# Tuning a nanobody against tetratricopeptide repeat protein 19

The target, from mitochondrial tetratricopeptide repeat protein 19 of Eupercaria: MSDLATVLDLRGLHAEALALVRRAVDLSRSAGHPDQHVLLGNMAGILLHTGRLEDSVRFYLEALGLARQAGDQEAVDQIHLGLQEVKKRDQERKEKEEAAQK

The starting nanobody: DVQLVESGGGLVQPGGSLRLSCAYSGSISDLSFLDWYRQAPGKERELVAGIVLLGGGFADSTNYADSVKGRFTISRDSAKNTVYLQMNSLKPEDTAVYYCNAQLYRGPGRSDYWGQGTQVTVSS

A model of the two together, with the target as the first chain:
């Protein structure tokens, strides 16, 4: 499931990748599987690497909520690292915009 | 270090409302978590609601346990260094000690800070 979302993202099918991930999360929740936050974290990483910072944050935050409810501290720490990288890239984007206006 | 002090607990009838407050002191950085947990007698402590402080032009993000969605609202007044938990449509199963928690990442480490807790009792 995560690999298909990665392929769809590389081909520029963000809306379809998002829908696929949400269906996978719904199926995992209905079946009681505890890996929903892993799927969402992987999508957030794809969005981060393609520069979709706002969308990446949304997926990281959903993953974070689920990871914390599951008690998966390793996942929480990894999501925090991803959010730190989003902040870094967002700051770099803002600095480039300020420099371009000079 | 961060210090956390809860208030606003009490006894309330089913269907009633309460607002809990958590005053925090000390430095709270971006990418920190400010949360409410609860622990009922004989049960493990569980996350009820949380706020992720993002900073950098991003709005704070809130999250809720399924059991309280639509009934509880977490909010923060940063000018007052206070986190609130508005609890509506209270049920007997909401009876617990409610704890405020801050989770901070600083360099390679993570620190958790806990308040003393405030009792909420929902009984007819």
């Amino acid at each position: 499931m995560s690999d298909l979302a990665t392929v769809l993202d590389l081909r520029g099918l963000h809306a379809e990748a998002l829908a696929l991930v949400r269906r996978a999360v719904d199926l995992s929740r209905s079946a009681g599987h505890p890996d929903q936050h892993v799927l969402l974290g992987n999508m957030a990483g794809i969005l981060l690497h393609t520069g979709r910072l706002e969308d990446s944050v949304r997926f990281y935050l959903e993953a974070l909520g689920l990871a914390r409810q599951a008690g998966d501290q390793e996942a929480v720490d990894q999501i925090h690292l991803g959010l730190q990288e989003v902040k870094k890239r967002d700051q770099e984007r803002k600095e480039k915009e300020e420099a371009a206006q000079k | 270090d961060v210090q956390l002090v809860e208030s606003g607990g009490g006894l309330v009838q089913p269907g009633g409302s309460l607002r809990l407050s958590c005053a925090y002191s000390g430095s709270i950085s971006d990418l920190s978590f400010l949360d409410w947990y609860r622990q009922a007698p004989g049960k493990e402590r569980e996350l009820v609601a949380g706020i992720v402080l993002l900073g950098g032009g991003f709005a704070d993000s809130t999250n809720y346990a399924d059991s309280v969605k639509g009934r509880f609202t977490i909010s923060r007044d940063s000018a007052k260094n206070t986190v609130y938990l508005q609890m509506n449509s209270l049920k007997p199963e909401d009876t617990a000690v409610y704890y405020c928690n801050a989770q901070l990442y600083r360099g390679p480490g993570r620190s958790d800070y806990w308040g003393q807790g405030t009792q909420v009792t929902v009984s007819s």

The target's site is helical. It mixes hydrophobic side chains (Val57, Leu61, Leu64, Val76, Leu83) with polar and charged ones (Arg68, Gln73, Asp77, His80, Gln84, Lys87, Asp90). Numbering runs sequentially along each chain, without an antibody scheme, and every substitution is in the binder.

All structures and outcomes here are a model's predictions, plausible but untested by experiment.

## Variant 1

Problem: What does L31Q+L54F, in CDR1 and CDR2, do to the starting design?

Solution: It is expected to reduce affinity sharply. Leu31 lay against target Leu83, Gln84 and Lys87, while Leu54 touched target Leu61 and made a backbone hydrogen bond with Lys87. The variant cannot be placed reliably, so the cause is unclear.

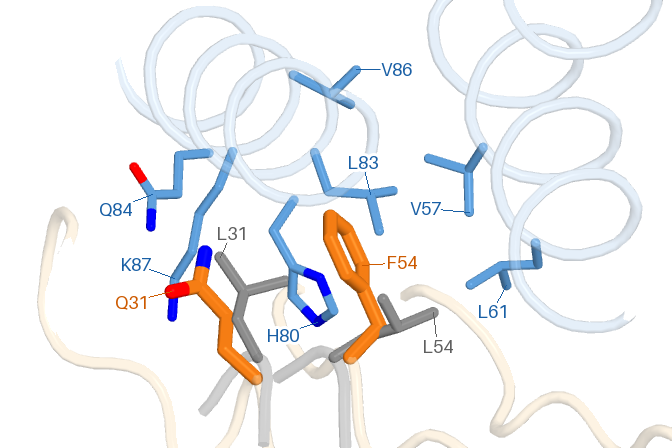
L31Q+L54F near target Leu61, Leu83 and Lys87, with old side chains gray, new ones orange and target residues blue. The close-ups each come from a single predicted structure, whose polar contacts are dashed; some don't hold up in repeat predictions, and the text doesn't count them.

## Variant 2

Problem: How does D35N+L54W fare?

Solution: A large loss of affinity is expected, and no dependable pose emerges. CDR1's Asp35 formed a salt bridge with target Arg68, which neutral asparagine cannot do. Tryptophan may also be too bulky for Leu54's place.

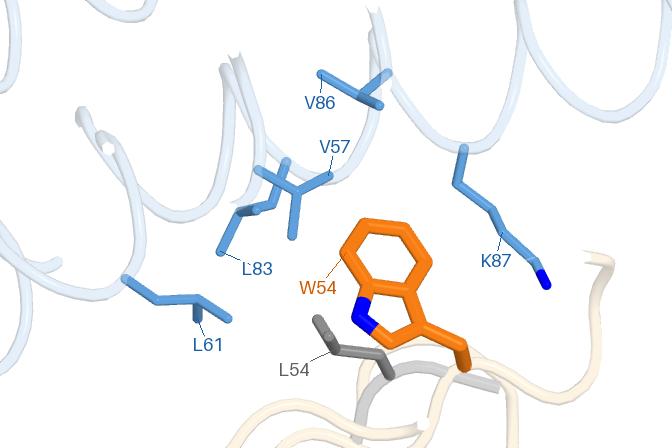
L54W near target Val57, Leu61 and Lys87.

## Variant 3

Problem: What follows from L53Q+S111D, in CDR2 and CDR3?

Solution: Predicted affinity is essentially unchanged, and the starting design stays. Neither position steadily contacts the target, before or after. New packing elsewhere, including binder Phe33 against target His80, brings no evident benefit.

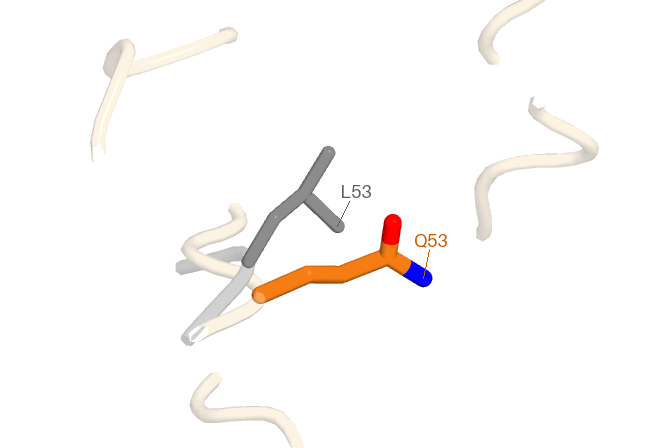
L53Q, with no target residue near enough to draw.

## Variant 4

Problem: What happens when CDR1 takes D30Y+L31K?

Solution: Affinity is expected to fall steeply, with the binding mode uncertain. Tyrosine cannot keep Asp30's salt bridge to target Lys87, and a lysine replacing Leu31 may repel that same residue.

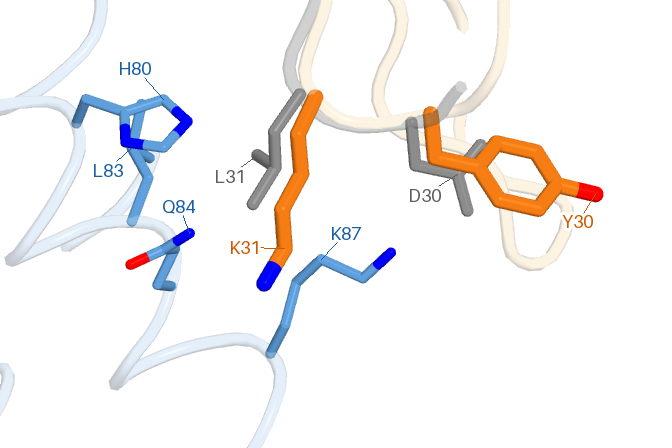
D30Y+L31K laid onto the earlier pose, near target Gln84 and Lys87.

## Variant 5

Problem: How does CDR2 respond to L54R+F58Y?

Solution: The pair is expected to reduce affinity greatly, leaving no reliable pose. Leu54 rested on target Leu61, and Phe58 on target Val57 and Asp90. Arginine's charge may suit the hydrophobic patch poorly, though this variant cannot separate the substitutions.

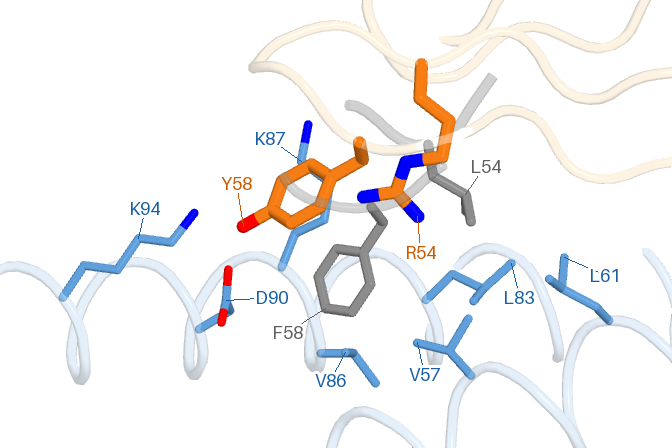
L54R+F58Y laid onto the earlier pose, near target Val57, Leu61 and Asp90.

## Variant 6

Problem: What about F58Y+G109S?

Solution: This is expected to enhance affinity and becomes the best design so far. Tyr58 keeps a ring against target Val57 but loses the packing on Asp90, while CDR3's position 109 makes no steady contact either way. These contacts do not explain the gain, but tolerance of tyrosine points to L54R as the trouble in variant 5.

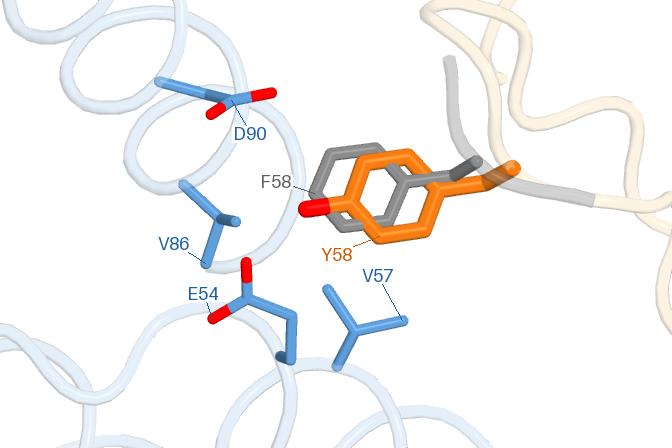
F58Y near target Val57 and Asp90.

## Variant 7

Problem: With F58Y+G109S carried forward, what does L54F+G55N do?

Solution: Much weaker binding is predicted. Phe54 reaches target Val57 but gives up leucine's contact with Leu61 and backbone hydrogen bond with Lys87. Binder position 55 only grazes Lys87 in both designs. The larger ring, or the loss of glycine's flexibility, may unseat the loop.

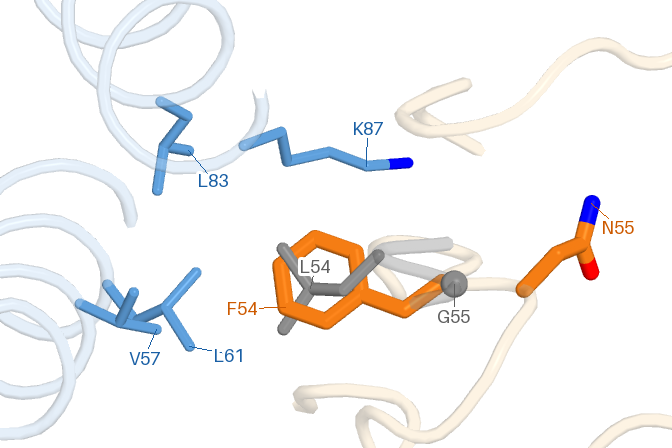
L54F+G55N near target Val57, Leu61 and Lys87.

## Variant 8

Problem: How does L31G+F33Y, in CDR1, compare?

Solution: It is expected to reduce affinity. Leu31 had a backbone hydrogen bond with target His80 and packed against Leu83, Gln84 and Lys87, whereas Gly31 merely brushes the surface. Tyr33 holds target Leu64 and Arg68 but loses Val76, and binder Asp30 loses its salt bridge. Either substitution could be responsible.

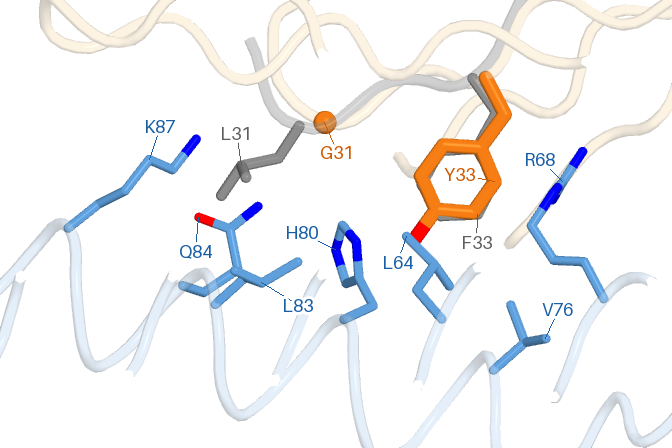
L31G+F33Y near target Leu64, Val76, His80 and Lys87.

## Variant 9

Problem: What is the effect of L54Q+Y105I?

Solution: Expected affinity drops heavily, and the complex cannot be modelled confidently. CDR3's Tyr105 hydrogen-bonded to target Gln73 and Asp77 and leaned on His80. Isoleucine lacks both hydroxyl and ring, while glutamine puts a polar group where Leu54 met target Leu61.

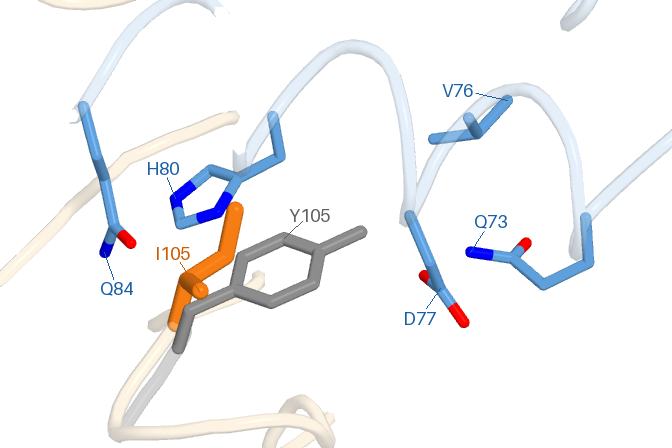
Y105I laid onto the earlier pose, near target Gln73, Asp77 and His80.

## Variant 10

Problem: Where does D35L+G55D lead?

Solution: It is expected to reduce affinity severely, with no trustworthy pose. Leucine cannot replace Asp35's salt bridge to target Arg68. Aspartate in place of Gly55 might attract nearby target Lys87, but could also restrict the loop's backbone.

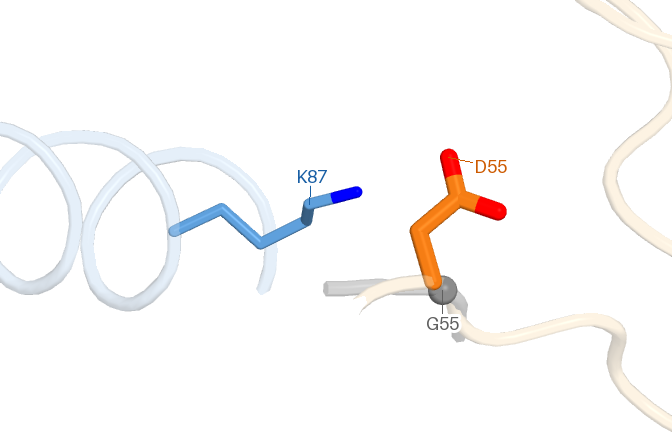
G55D laid onto the earlier pose, near target Lys87.

## Variant 11

Problem: What does V52F, in CDR2, do on its own?

Solution: The substitution is expected to enhance affinity and is carried forward. Val52 touched only target Leu64, whereas Phe52 spans Leu61, Leu64, His80 and Leu83, probably filling hydrophobic space that valine left open. Elsewhere, binder Asn63 meets target Gly65 and binder Gly107 gains a backbone hydrogen bond with target Gln84, although Leu54 leaves target Leu61.

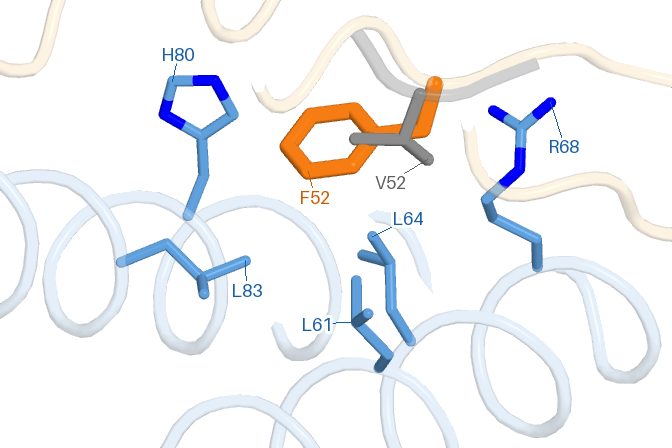
V52F near target Leu61, Leu64, His80 and Leu83.

## Variant 12

Problem: How does D30K+Y58R affect the best design so far?

Solution: Far lower affinity is expected, and no clear pose remains. Lysine turns Asp30's salt bridge with target Lys87 into possible repulsion, and charged arginine replaces the ring that covered target Val57.

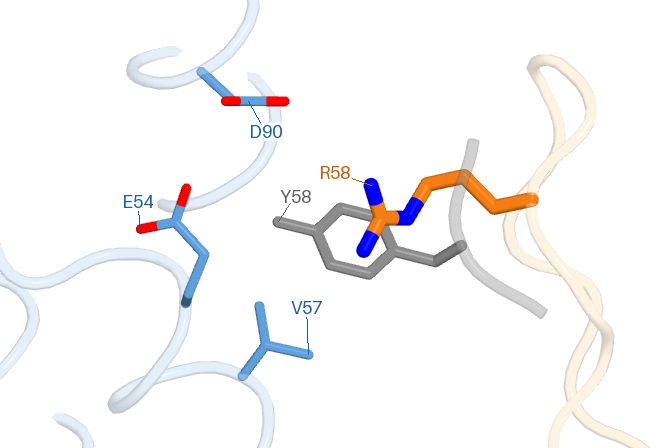
Y58R laid onto the earlier pose, near target Glu54, Val57 and Asp90.

## Variant 13

Problem: What results from D35W+G107S?

Solution: Together they are expected to reduce affinity sharply. Trp35 trades the salt bridge with target Arg68 for packing on Leu61, Leu64 and Gly65, and CDR3's Ser107 loses the hydrogen bond with target Gln84. The pose shifts, taking Phe52 off target His80. New hydrogen bonds from binder Tyr37 and Asn101 to Arg68 apparently cannot compensate.

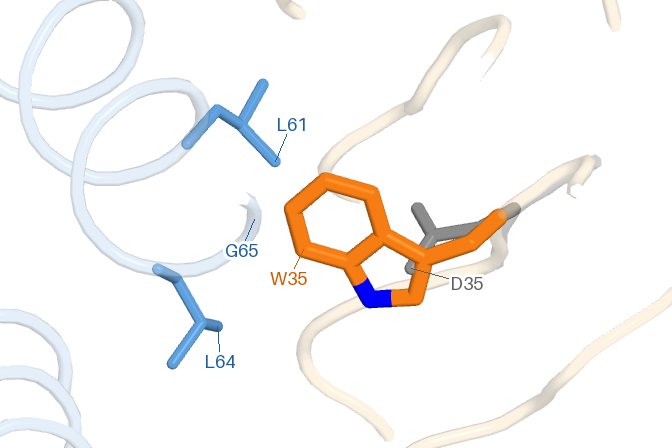
D35W near target Leu61, Leu64 and Gly65, with the old binder laid onto the new pose.

## Variant 14

Problem: How does Y105D alone fare?

Solution: Predicted affinity plunges, and the binder's placement becomes uncertain. Tyrosine hydrogen-bonded to target Gln73 and Asp77 and packed against His80. Aspartate is probably too short to do the same, and its charge may repel Asp77.

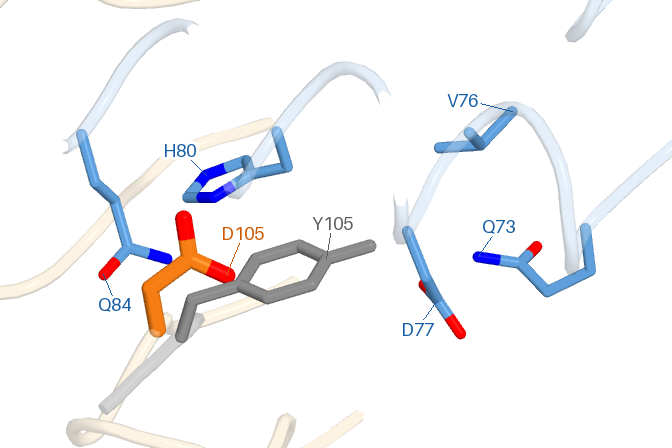
Y105D laid onto the earlier pose, near target Gln73, Asp77 and His80.

## Variant 15

Problem: What does G50I+R110Y change?

Solution: It is expected to reduce affinity greatly, leaving no convincing pose. CDR3's Arg110 lay against target Gln73 and formed a salt bridge with Asp77, which tyrosine cannot reproduce. CDR2's Gly50 skimmed target Arg68, so isoleucine may crowd it.

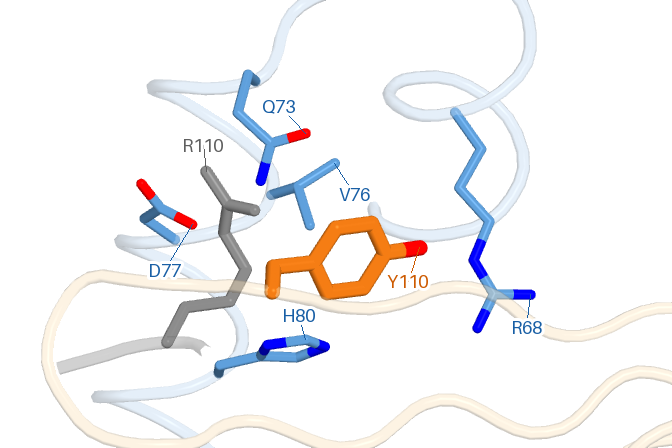
R110Y near target Gln73 and Asp77.

## Variant 16

Problem: What comes of L31T+Y58N?

Solution: A large reduction in affinity is expected, with the pose unresolved. Leu31 packed along target His80, Leu83, Gln84 and Lys87, and Tyr58 against target Val57. Smaller polar side chains may fit these surfaces poorly, but neither substitution is isolated.

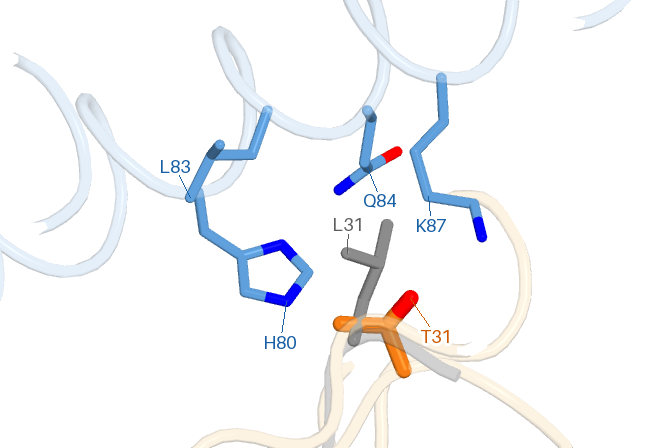
L31T laid onto the earlier pose, near target His80, Leu83 and Lys87.

## Variant 17

Problem: How does L31G+D112N compare?

Solution: The pair is expected to enhance affinity and is kept. Gly31 loses leucine's packing but retains the backbone hydrogen bond with target His80; CDR3's position 112 has no steady contact before or after. Leu54 gains packing on target Leu83 and Lys87, and Tyr58 hydrogen-bonds to target Asp90. This may outweigh the binder's loss of Asp30's salt bridge, Gly107's hydrogen bond and Tyr105's packing on target Asp77. Variant 8 paired L31G differently and lacked Phe52, so glycine's own effect is unsettled.

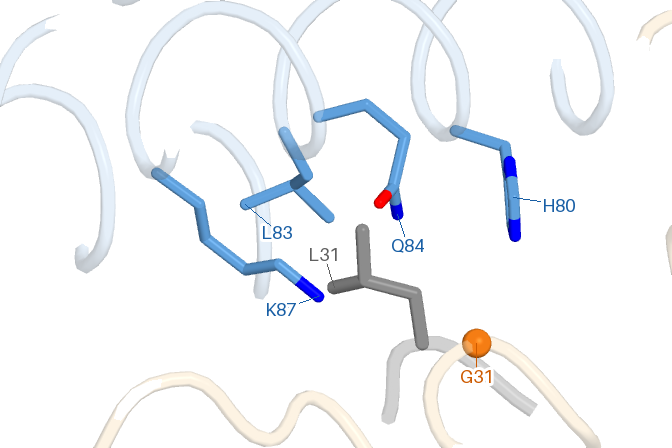
L31G near target His80, Leu83, Gln84 and Lys87.

## What this target wants

The best design overall is variant 17, carrying L31G+V52F+F58Y+G109S+D112N. Its interface is confidently modelled, and its expected affinity is far above the start's.

Its sequence: DVQLVESGGGLVQPGGSLRLSCAYSGSISDGSFLDWYRQAPGKERELVAGIFLLGGGYADSTNYADSVKGRFTISRDSAKNTVYLQMNSLKPEDTAVYYCNAQLYRGPSRSNYWGQGTQVTVSS

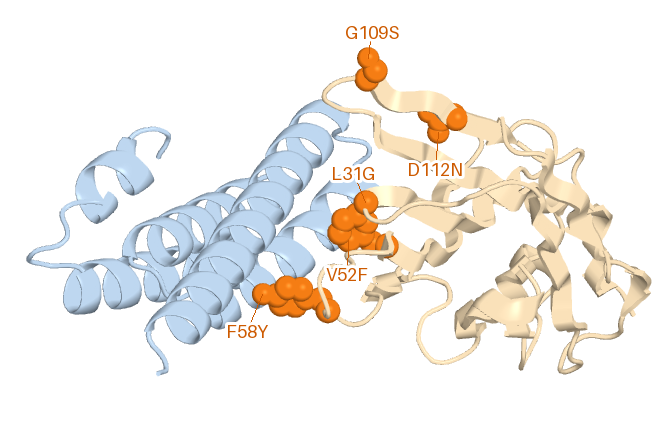
The final complex, with the target pale blue, the binder pale orange and side chains that differ from the start as orange spheres.

The predictions favor a hydrophobic centre: binder Phe52 across target Leu61, Leu64, His80 and Leu83, and binder Phe33 against target Leu64, Arg68 and Val76. Of the gains, only V52F is isolated. Alongside, they favor leucine at binder position 54, an aromatic ring at 58 over target Val57, and a backbone hydrogen bond from 31 to target His80.

Around this centre, they favor complementary polar groups: binder Asp35 facing target Arg68, and binder Tyr105 and Arg110 facing target Gln73 and Asp77.

They disfavor aspartate at binder position 105 and, on the weaker evidence of paired substitutions, bulky or polar residues at 54, polar ones at 31, replacing Gly55, and removing the charge at 35 or 110.